# Side-chain swaps in a nanobody against a ubiquitin-like domain

The target is a ubiquitin-like domain-containing protein from Bdelloidea: MVKVWVQCDKNTSEKIKIGPDSDIDDLKQKIFGKADKGKYQATYKGHVLRPSAKVPQDTTDETSIIFSKIGDGPTPGL

The starting nanobody, numbered sequentially along its chain: QVQLVESGGGSVQAGGSLRLSCAASGSVSSFVIIGWYRQAPGKQRELVAAIYRSGDIDYADFVKGRFTISRDNAKNTVYLQMNSLKPEDTAVYYCKAQVLDPLRPGRFADYWGQGTQVTVSS

The predicted pose of the binder on its target:
Amino acid sequence: MVKVWVQCDKNTSEKIKIGPDSDIDDLKQKIFGKADKGKYQATYKGHVLRPSAKVPQDTTDETSIIFSKIGDGPTPGL
Amino acid sequence: QVQLVESGGGSVQAGGSLRLSCAASGSVSSFVIIGWYRQAPGKQRELVAAIYRSGDIDYADFVKGRFTISRDNAKNTVYLQMNSLKPEDTAVYYCKAQVLDPLRPGRFADYWGQGTQVTVSS
Repeated sequence: MVKVWVQCDKNTSEKIKIGPDSDIDDLKQKIFGKADKGKYQATYKGHVLRPSAKVPQDTTDETSIIFSKIGDGPTPGL
Repeated sequence: QVQLVESGGGSVQAGGSLRLSCAASGSVSSFVIIGWYRQAPGKQRELVAAIYRSGDIDYADFVKGRFTISRDNAKNTVYLQMNSLKPEDTAVYYCKAQVLDPLRPGRFADYWGQGTQVTVSS
């Protein structure tokens, strides 16, 4: 197991245990559950991480993976 | 508008057991993360145990096997069963919950309890 720092919105960072080969989809599933994981987006160092991306191994309490609910950004045009 | 109220703290001899309760009040959307933290004198606050919305559970390395976190959704309450207590477990224990804010879709809100003292004598 490895530990990764995460943050929901601007709230306090939390250190979470996860398997060393986990991707962002696995991390979302651990926190939010299988049914809800698709509702959230992961951002790290200003970049959106795709679900298949490996969980970064260099997170800290000051530089964490940030989860936000999808739809917090600009509304797309039609 | 969630209040967290801890109970079950107290003094116990080494090797004893305590059960902490954290009752949440207010209109409840689902908890995302709920857990127990502790702070001993002169130390930083540290995670003891957390339960996630998925049902997954994390324990700090120092308490795994002695403590059990559980949740009663009907009572809106989270428990920490602490067995085989040691003097080094002496601390104020806090309940913390991250919830989806029912008034602000897409936002999270953090709530802390006031803490309950656990004292373990040798």

All structures and binding outcomes here were computed from models of the complex, not measured.

## The CDR3 and CDR2 loops

The first variant made three swaps in the binder's CDR3: L to R at position 100, G to S at 106 and R to L at 107. L100 had grazed target Y40, G106 had brushed target D9, K69 and D72, and R107 had formed a salt bridge with D9. Binding was predicted to weaken greatly, and no reliable pose emerged. Leucine cannot pair with a carboxylate, which may have contributed.

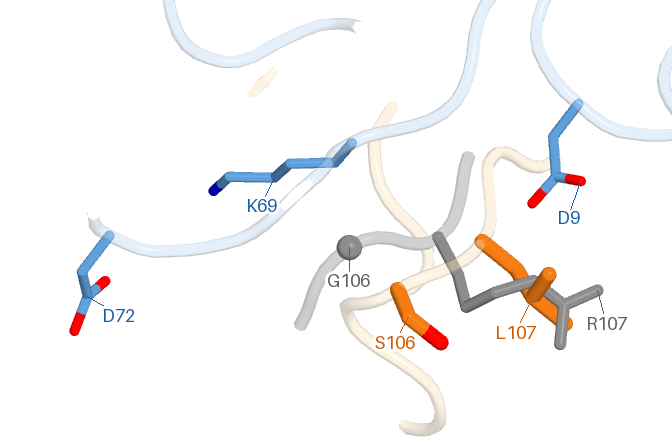
R to L at 107 and G to S at 106 near target D9, K69 and D72, with old side chains gray, new ones orange and target residues blue. The close-ups each come from a single predicted structure, whose polar contacts are dashed; the discussion ignores those that don't recur across predictions.

Again from the starting design, Y became K at position 52 in CDR2, and D became G at 110 in CDR3. Y52 had rested against target I16, K30 and I31, while D110 had hydrogen-bonded to target N11. The pair was predicted to be highly damaging, leaving the placement uncertain. Lysine probably suited that greasy surface, with its own lysine, poorly.

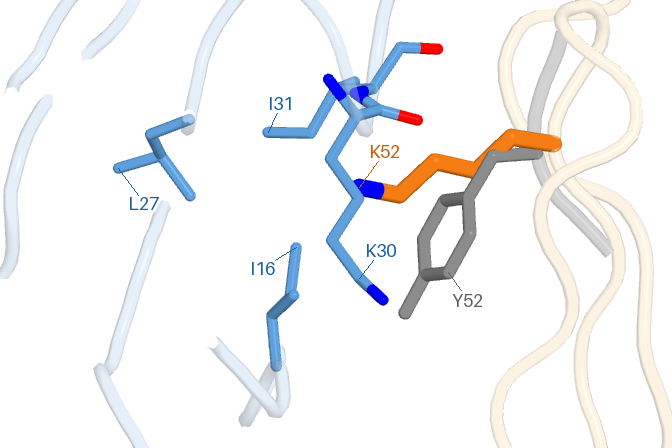
Y to K at 52, overlaid on the earlier pose, with target I16, L27, K30 and I31.

Another variant combined Y to W at position 52 with F to I at 108. Y52 had covered the target's I16 and I31 patch, and CDR3's F108 had lain against target C8, D9 and Y40. The modelled interface deteriorated sharply, with no dependable pose. Both replacements were hydrophobic, so shape may have mattered: tryptophan is bulkier, and isoleucine lacks a flat ring.

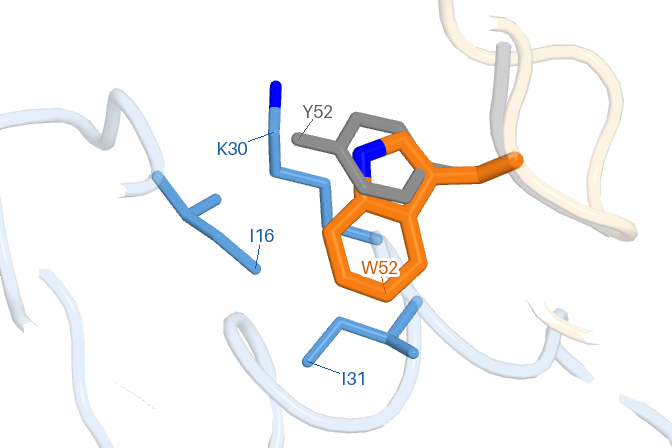
Y to W at 52, overlaid on the earlier pose, with target I16, K30 and I31.

Next came D to N at position 58 and R to G at 107. CDR2's D58 had hydrogen-bonded to the backbone of target K17 and paired with target K30, while R107 had paired with target D9. Predicted binding fell steeply, and the complex could not be placed with confidence. Each swap removed a salt-bridging charge, a plausible cause.

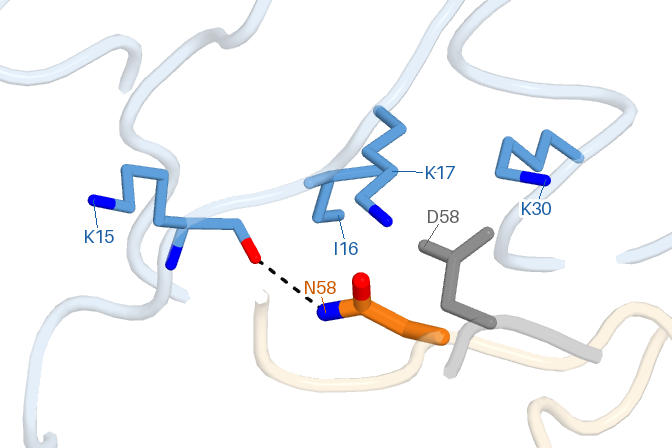
D to N at 58, with target K15, I16, K17 and K30.

In CDR3, K to R at position 96 accompanied L to K at 100. K96 had formed a salt bridge with target E14, and L100 had only skimmed target Y40. This was predicted to be very damaging and gave no trustworthy pose. Arginine kept the charge but changed its geometry, while the new lysine may have been repelled by target K69.

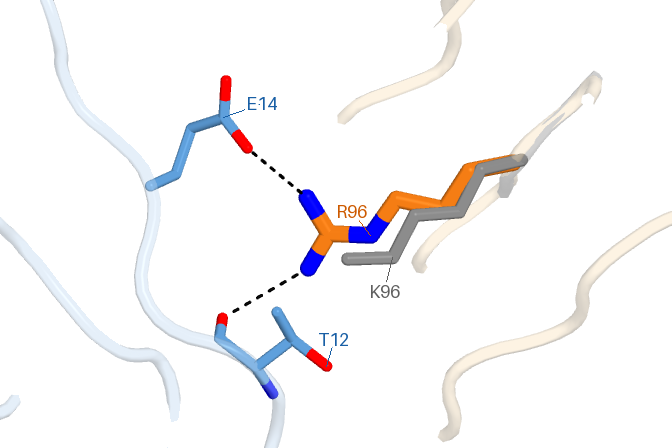
K to R at 96, with target T12 and E14.

Three swaps followed: Y to L at position 52, D to E at 56 and G to H at 106. Y52 and D56 had both leaned on target K30, and G106 had lightly met target D9, K69 and D72. The modelled interface deteriorated badly, and its arrangement was unresolved. Losing the ring or crowding the glycine site could have been responsible.

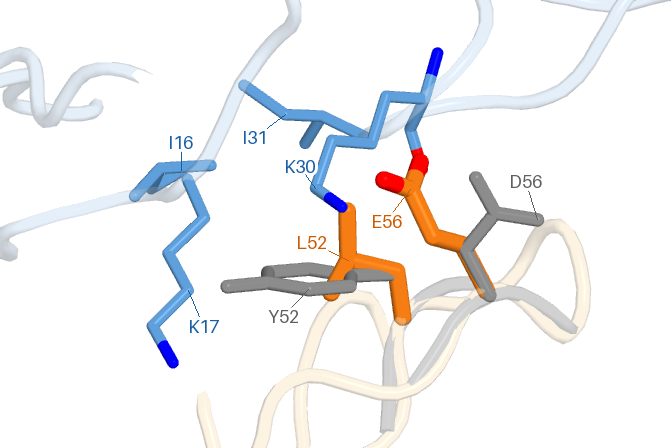
Y to L at 52 and D to E at 56, overlaid on the earlier pose, with target I16, K17, K30 and I31.

## Around target I31, D36 and Y40

One variant changed R to S at position 53, R to Y at 104 and D to S at 110. CDR2's R53 had made a backbone hydrogen bond with target I31, touched F32 and paired with D36. R104 had no stable contact, and D110 had bonded to target N11. Binding was predicted to weaken. S53 bonded to the I31 backbone, Y104 stayed free and S110 bonded to target D9. The likely cost was lost salt bridges, from binder positions 53, 61 and 107 to target D36, K3 and D9 respectively.

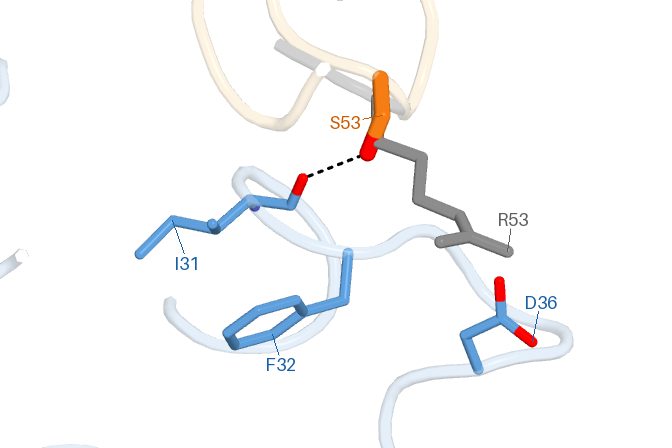
R to S at 53, with target I31, F32 and D36.

Y to L at position 52 was then joined by S to D at 54 and R to G at 107. Y52 had contacted target I16, K30 and I31, S54 had bonded to the K30 backbone, and R107 had paired with target D9. The combination was predicted to weaken binding severely, with no credible pose. An aspartate facing a backbone carbonyl could have compounded the loss of the ring and the salt bridge.

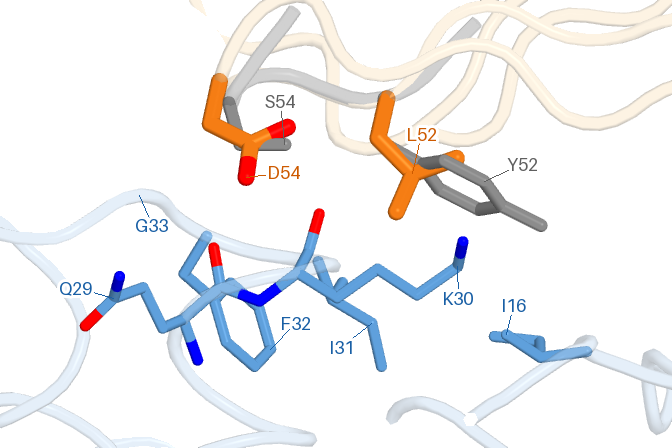
S to D at 54 and Y to L at 52, overlaid on the earlier pose, with target I16, Q29, K30, I31, F32 and G33.

The next variant carried R to K at position 53, L to E at 100 and P to G at 105. R53 had engaged target I31, F32 and D36, L100 had grazed target Y40, and P105 had no lasting contact. These swaps were predicted to be advantageous, and all three entered the best design so far. K53 kept the I31 and D36 bonds, and G105 brushed target K69 and D72. E100 nestled against target Y40 and K69, hydrogen-bonding to one and pairing with the other. That charge match probably helped, although no swap was tested alone.

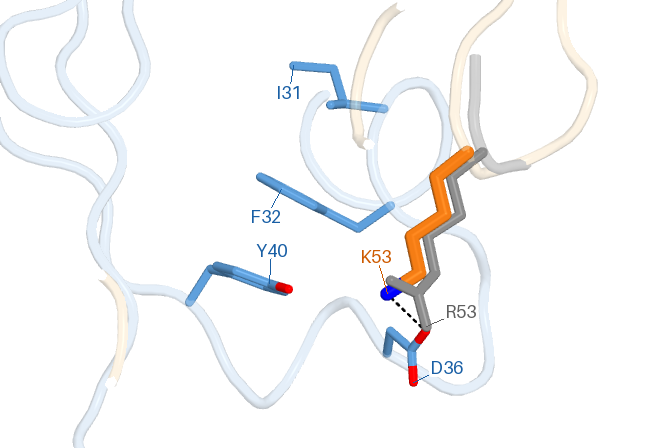
R to K at 53, with target I31, F32, D36 and Y40.

## CDR3 along the target's strands

On this new background, Y became L at position 52, Y became Q at 59 and F became V at 108. Y52 had covered target I16, K30 and I31, Y59's backbone had bonded to target K17, and F108 had met target C8, D9 and Y40. The modelled interface deteriorated drastically, yielding no reliable pose. The smaller side chains at 52 and 108 probably left hydrophobic surface uncovered.

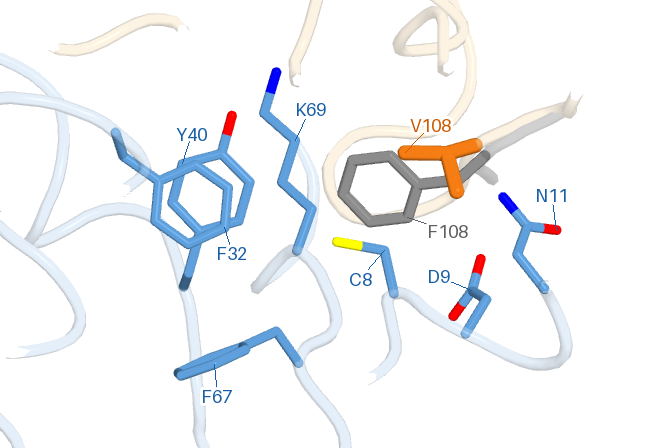
F to V at 108, overlaid on the earlier pose, with target C8, D9, N11, F32, Y40, F67 and K69.

E to R at position 100 was paired with G to D at 106. E100 had bonded to target Y40 and K69, while G106 had skimmed target D9 and K69. The variant was predicted to be damaging. R100 still hydrogen-bonded to Y40 but put a positive charge beside K69, which D106 only grazed. Repulsion would fit the earlier results with arginine and lysine at 100.

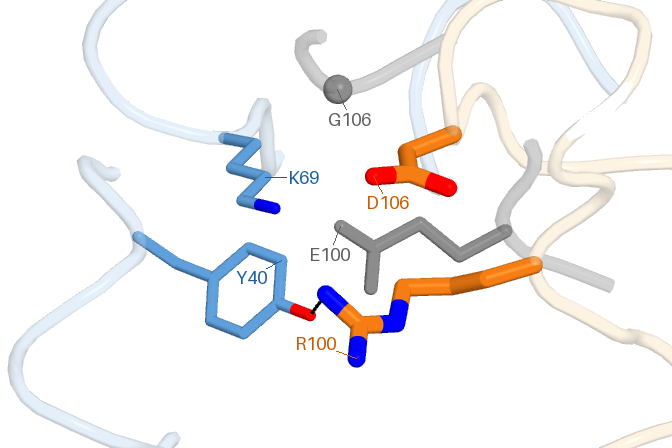
E to R at 100 and G to D at 106, with target Y40 and K69.

Elsewhere in CDR3, Q became M at position 98 and R became Y at 104. Q98 had hydrogen-bonded to target E14, whereas R104 had no steady partner. The modelled interface improved, and the best design so far took both swaps. M98 settled against target C8, while Y104 made no consistent contact. Methionine's flexible, nonpolar chain plausibly suited the cysteine, though a contribution from Y104 could not be excluded.

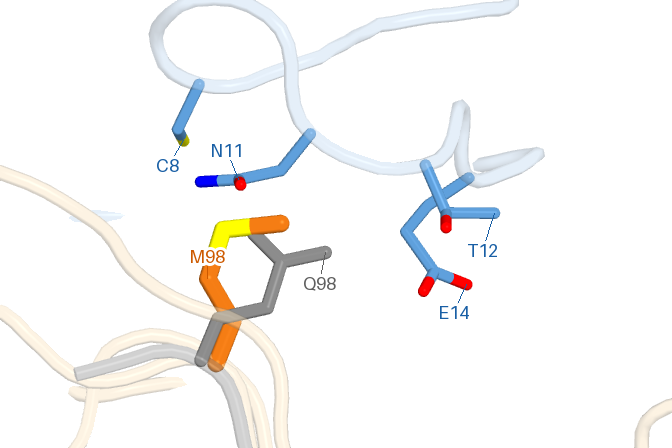
Q to M at 98, with target C8, N11, T12 and E14.

The following variant made the swaps D to E at position 58, F to L at 108 and A to S at 109. D58 had engaged target K17 and K30, F108 had spanned target C8, D9, F32 and Y40, and A109 had brushed target N11. A large loss of binding was predicted. E58 kept the K17 backbone bond but lost the K30 salt bridge, L108 no longer lay against D9 or F32, and S109 still only brushed N11. Altered reach at 58 and 108 was the likely problem.

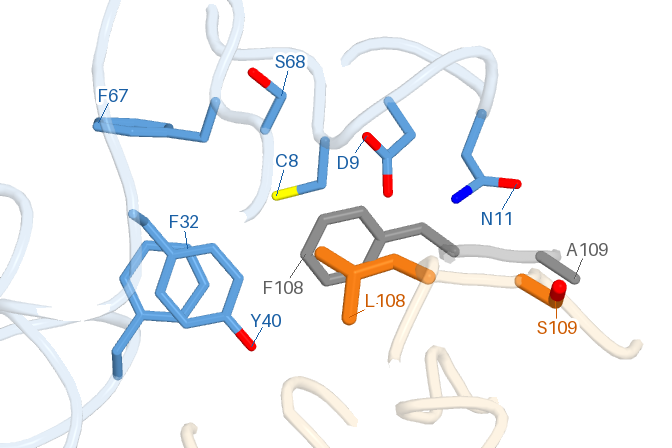
F to L at 108 and A to S at 109, with target C8, D9, N11, F32, Y40, F67 and S68.

F to H at position 108 came with D to T at 110. F108 had reached target C8, D9, F32 and Y40, and D110 had touched target N11 and bonded to T12. The pair was predicted to be strongly damaging. H108 contacted only C8, also bonding to its backbone, and T110 bonded to D9. The smaller, polar ring probably replaced phenylalanine poorly.

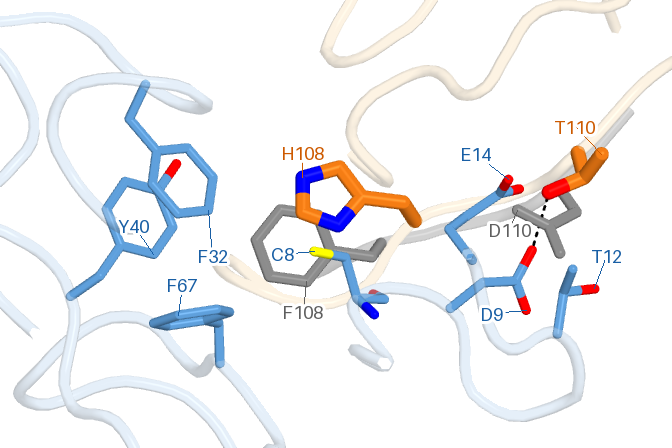
F to H at 108 and D to T at 110, with target C8, D9, T12, E14, F32, Y40 and F67.

## The interface near target C8, F32 and K69

L to E at position 103 was combined with D to S at 110. L103 had no regular contact, and D110 had sat against target N11 and T12. The variant was predicted to strengthen binding and became the best design so far, with both swaps retained. E103 stayed free, while S110 lay against target C8 and D9, bonding to both. The pose shifted: binder G106 gained a backbone bond with target K69 and R107 met target I66, although some contacts with target K3, K17 and K30 were lost. A small, neutral residue may have allowed a closer approach to acidic D9. Serine had also appeared here in a variant predicted to bind more weakly, so any benefit probably depended on the accompanying residues.

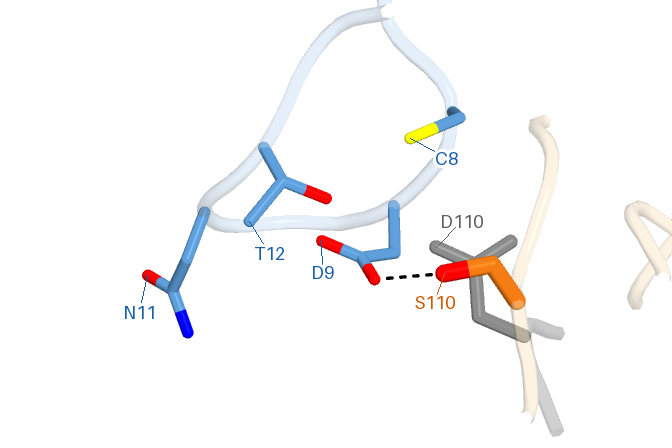
D to S at 110, with target C8, D9, N11 and T12.

Then I became V at position 33 in CDR1, and G became S at 106. I33 had grazed target I16, and G106 had made the backbone bond with target K69. The modelled interface deteriorated markedly. V33 had no stable contact, and S106 traded that bond for one to the backbone of target D72, though it still touched K69. Binder R107 also left target I66. The loop may have needed glycine's conformational freedom.

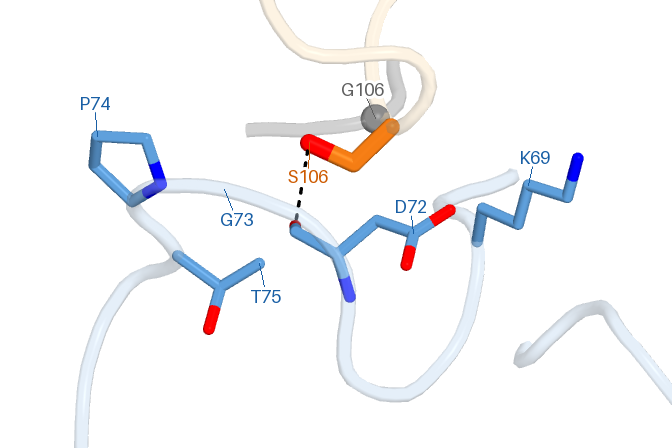
G to S at 106, with target K69, D72, G73, P74 and T75.

V to T at position 32 in CDR1 accompanied F to L at 108. V32 had rested on target F32, and F108 had contacted target C8, F32 and F67. Binding was predicted to weaken greatly. T32 kept its contact, but L108 retained only C8. Despite new contacts elsewhere, leucine apparently could not replace a ring lying against two target phenylalanines.

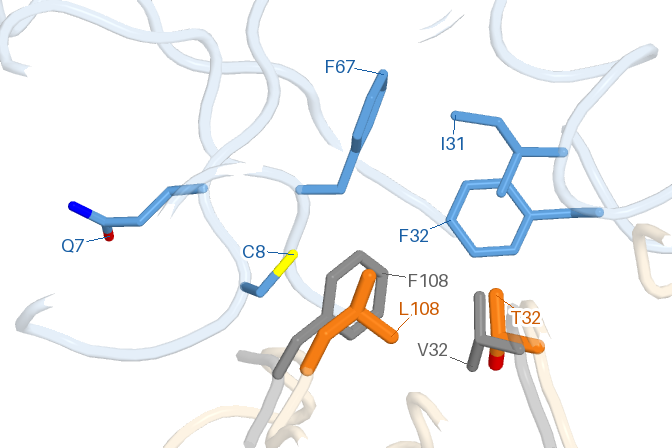
F to L at 108 and V to T at 32, with target Q7, C8, I31, F32 and F67.

## The whole interface

The best design overall carried K53, M98, E100, E103, Y104, G105 and S110. It was predicted to bind far more strongly than the start, with a confidently modelled interface in which Y104 now lay against target K10.

Its sequence: QVQLVESGGGSVQAGGSLRLSCAASGSVSSFVIIGWYRQAPGKQRELVAAIYKSGDIDYADFVKGRFTISRDNAKNTVYLQMNSLKPEDTAVYYCKAMVEDPEYGGRFASYWGQGTQVTVSS

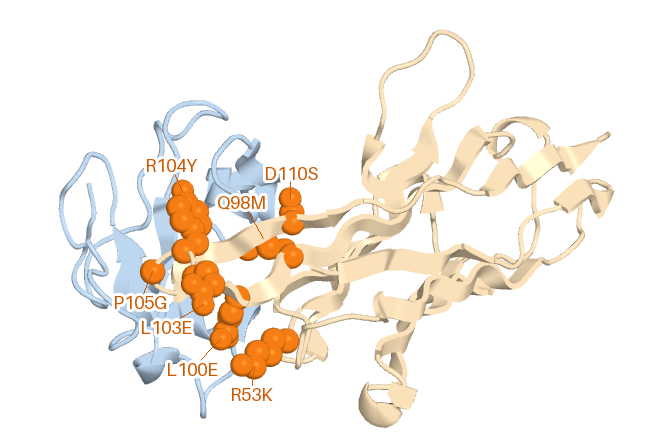
The whole final complex, with the target pale blue, the binder pale orange and side chains that differ from the start as orange spheres.

The predictions favored hydrophobic cover from the binder: Y52 over target I16, K30 and I31, F108 against C8, F32 and F67, M98 against C8, and V32 against F32. Around these they favored matched charges, with binder K53 facing target D36, K96 facing E14, E100 facing K69, D56 and D58 facing K30, and D61 facing K17. Small residues suited the close backbone contacts: binder S54 at target K30 and I31, G106 at K69, and S110 at C8 and D9.

They disfavored replacing the binder's Y52 or F108, placing a positive charge at 100, adding a side chain at 106, altering D58 or removing R107. Because every variant combined swaps, these preferences remain inferences, best supported where several variants agreed.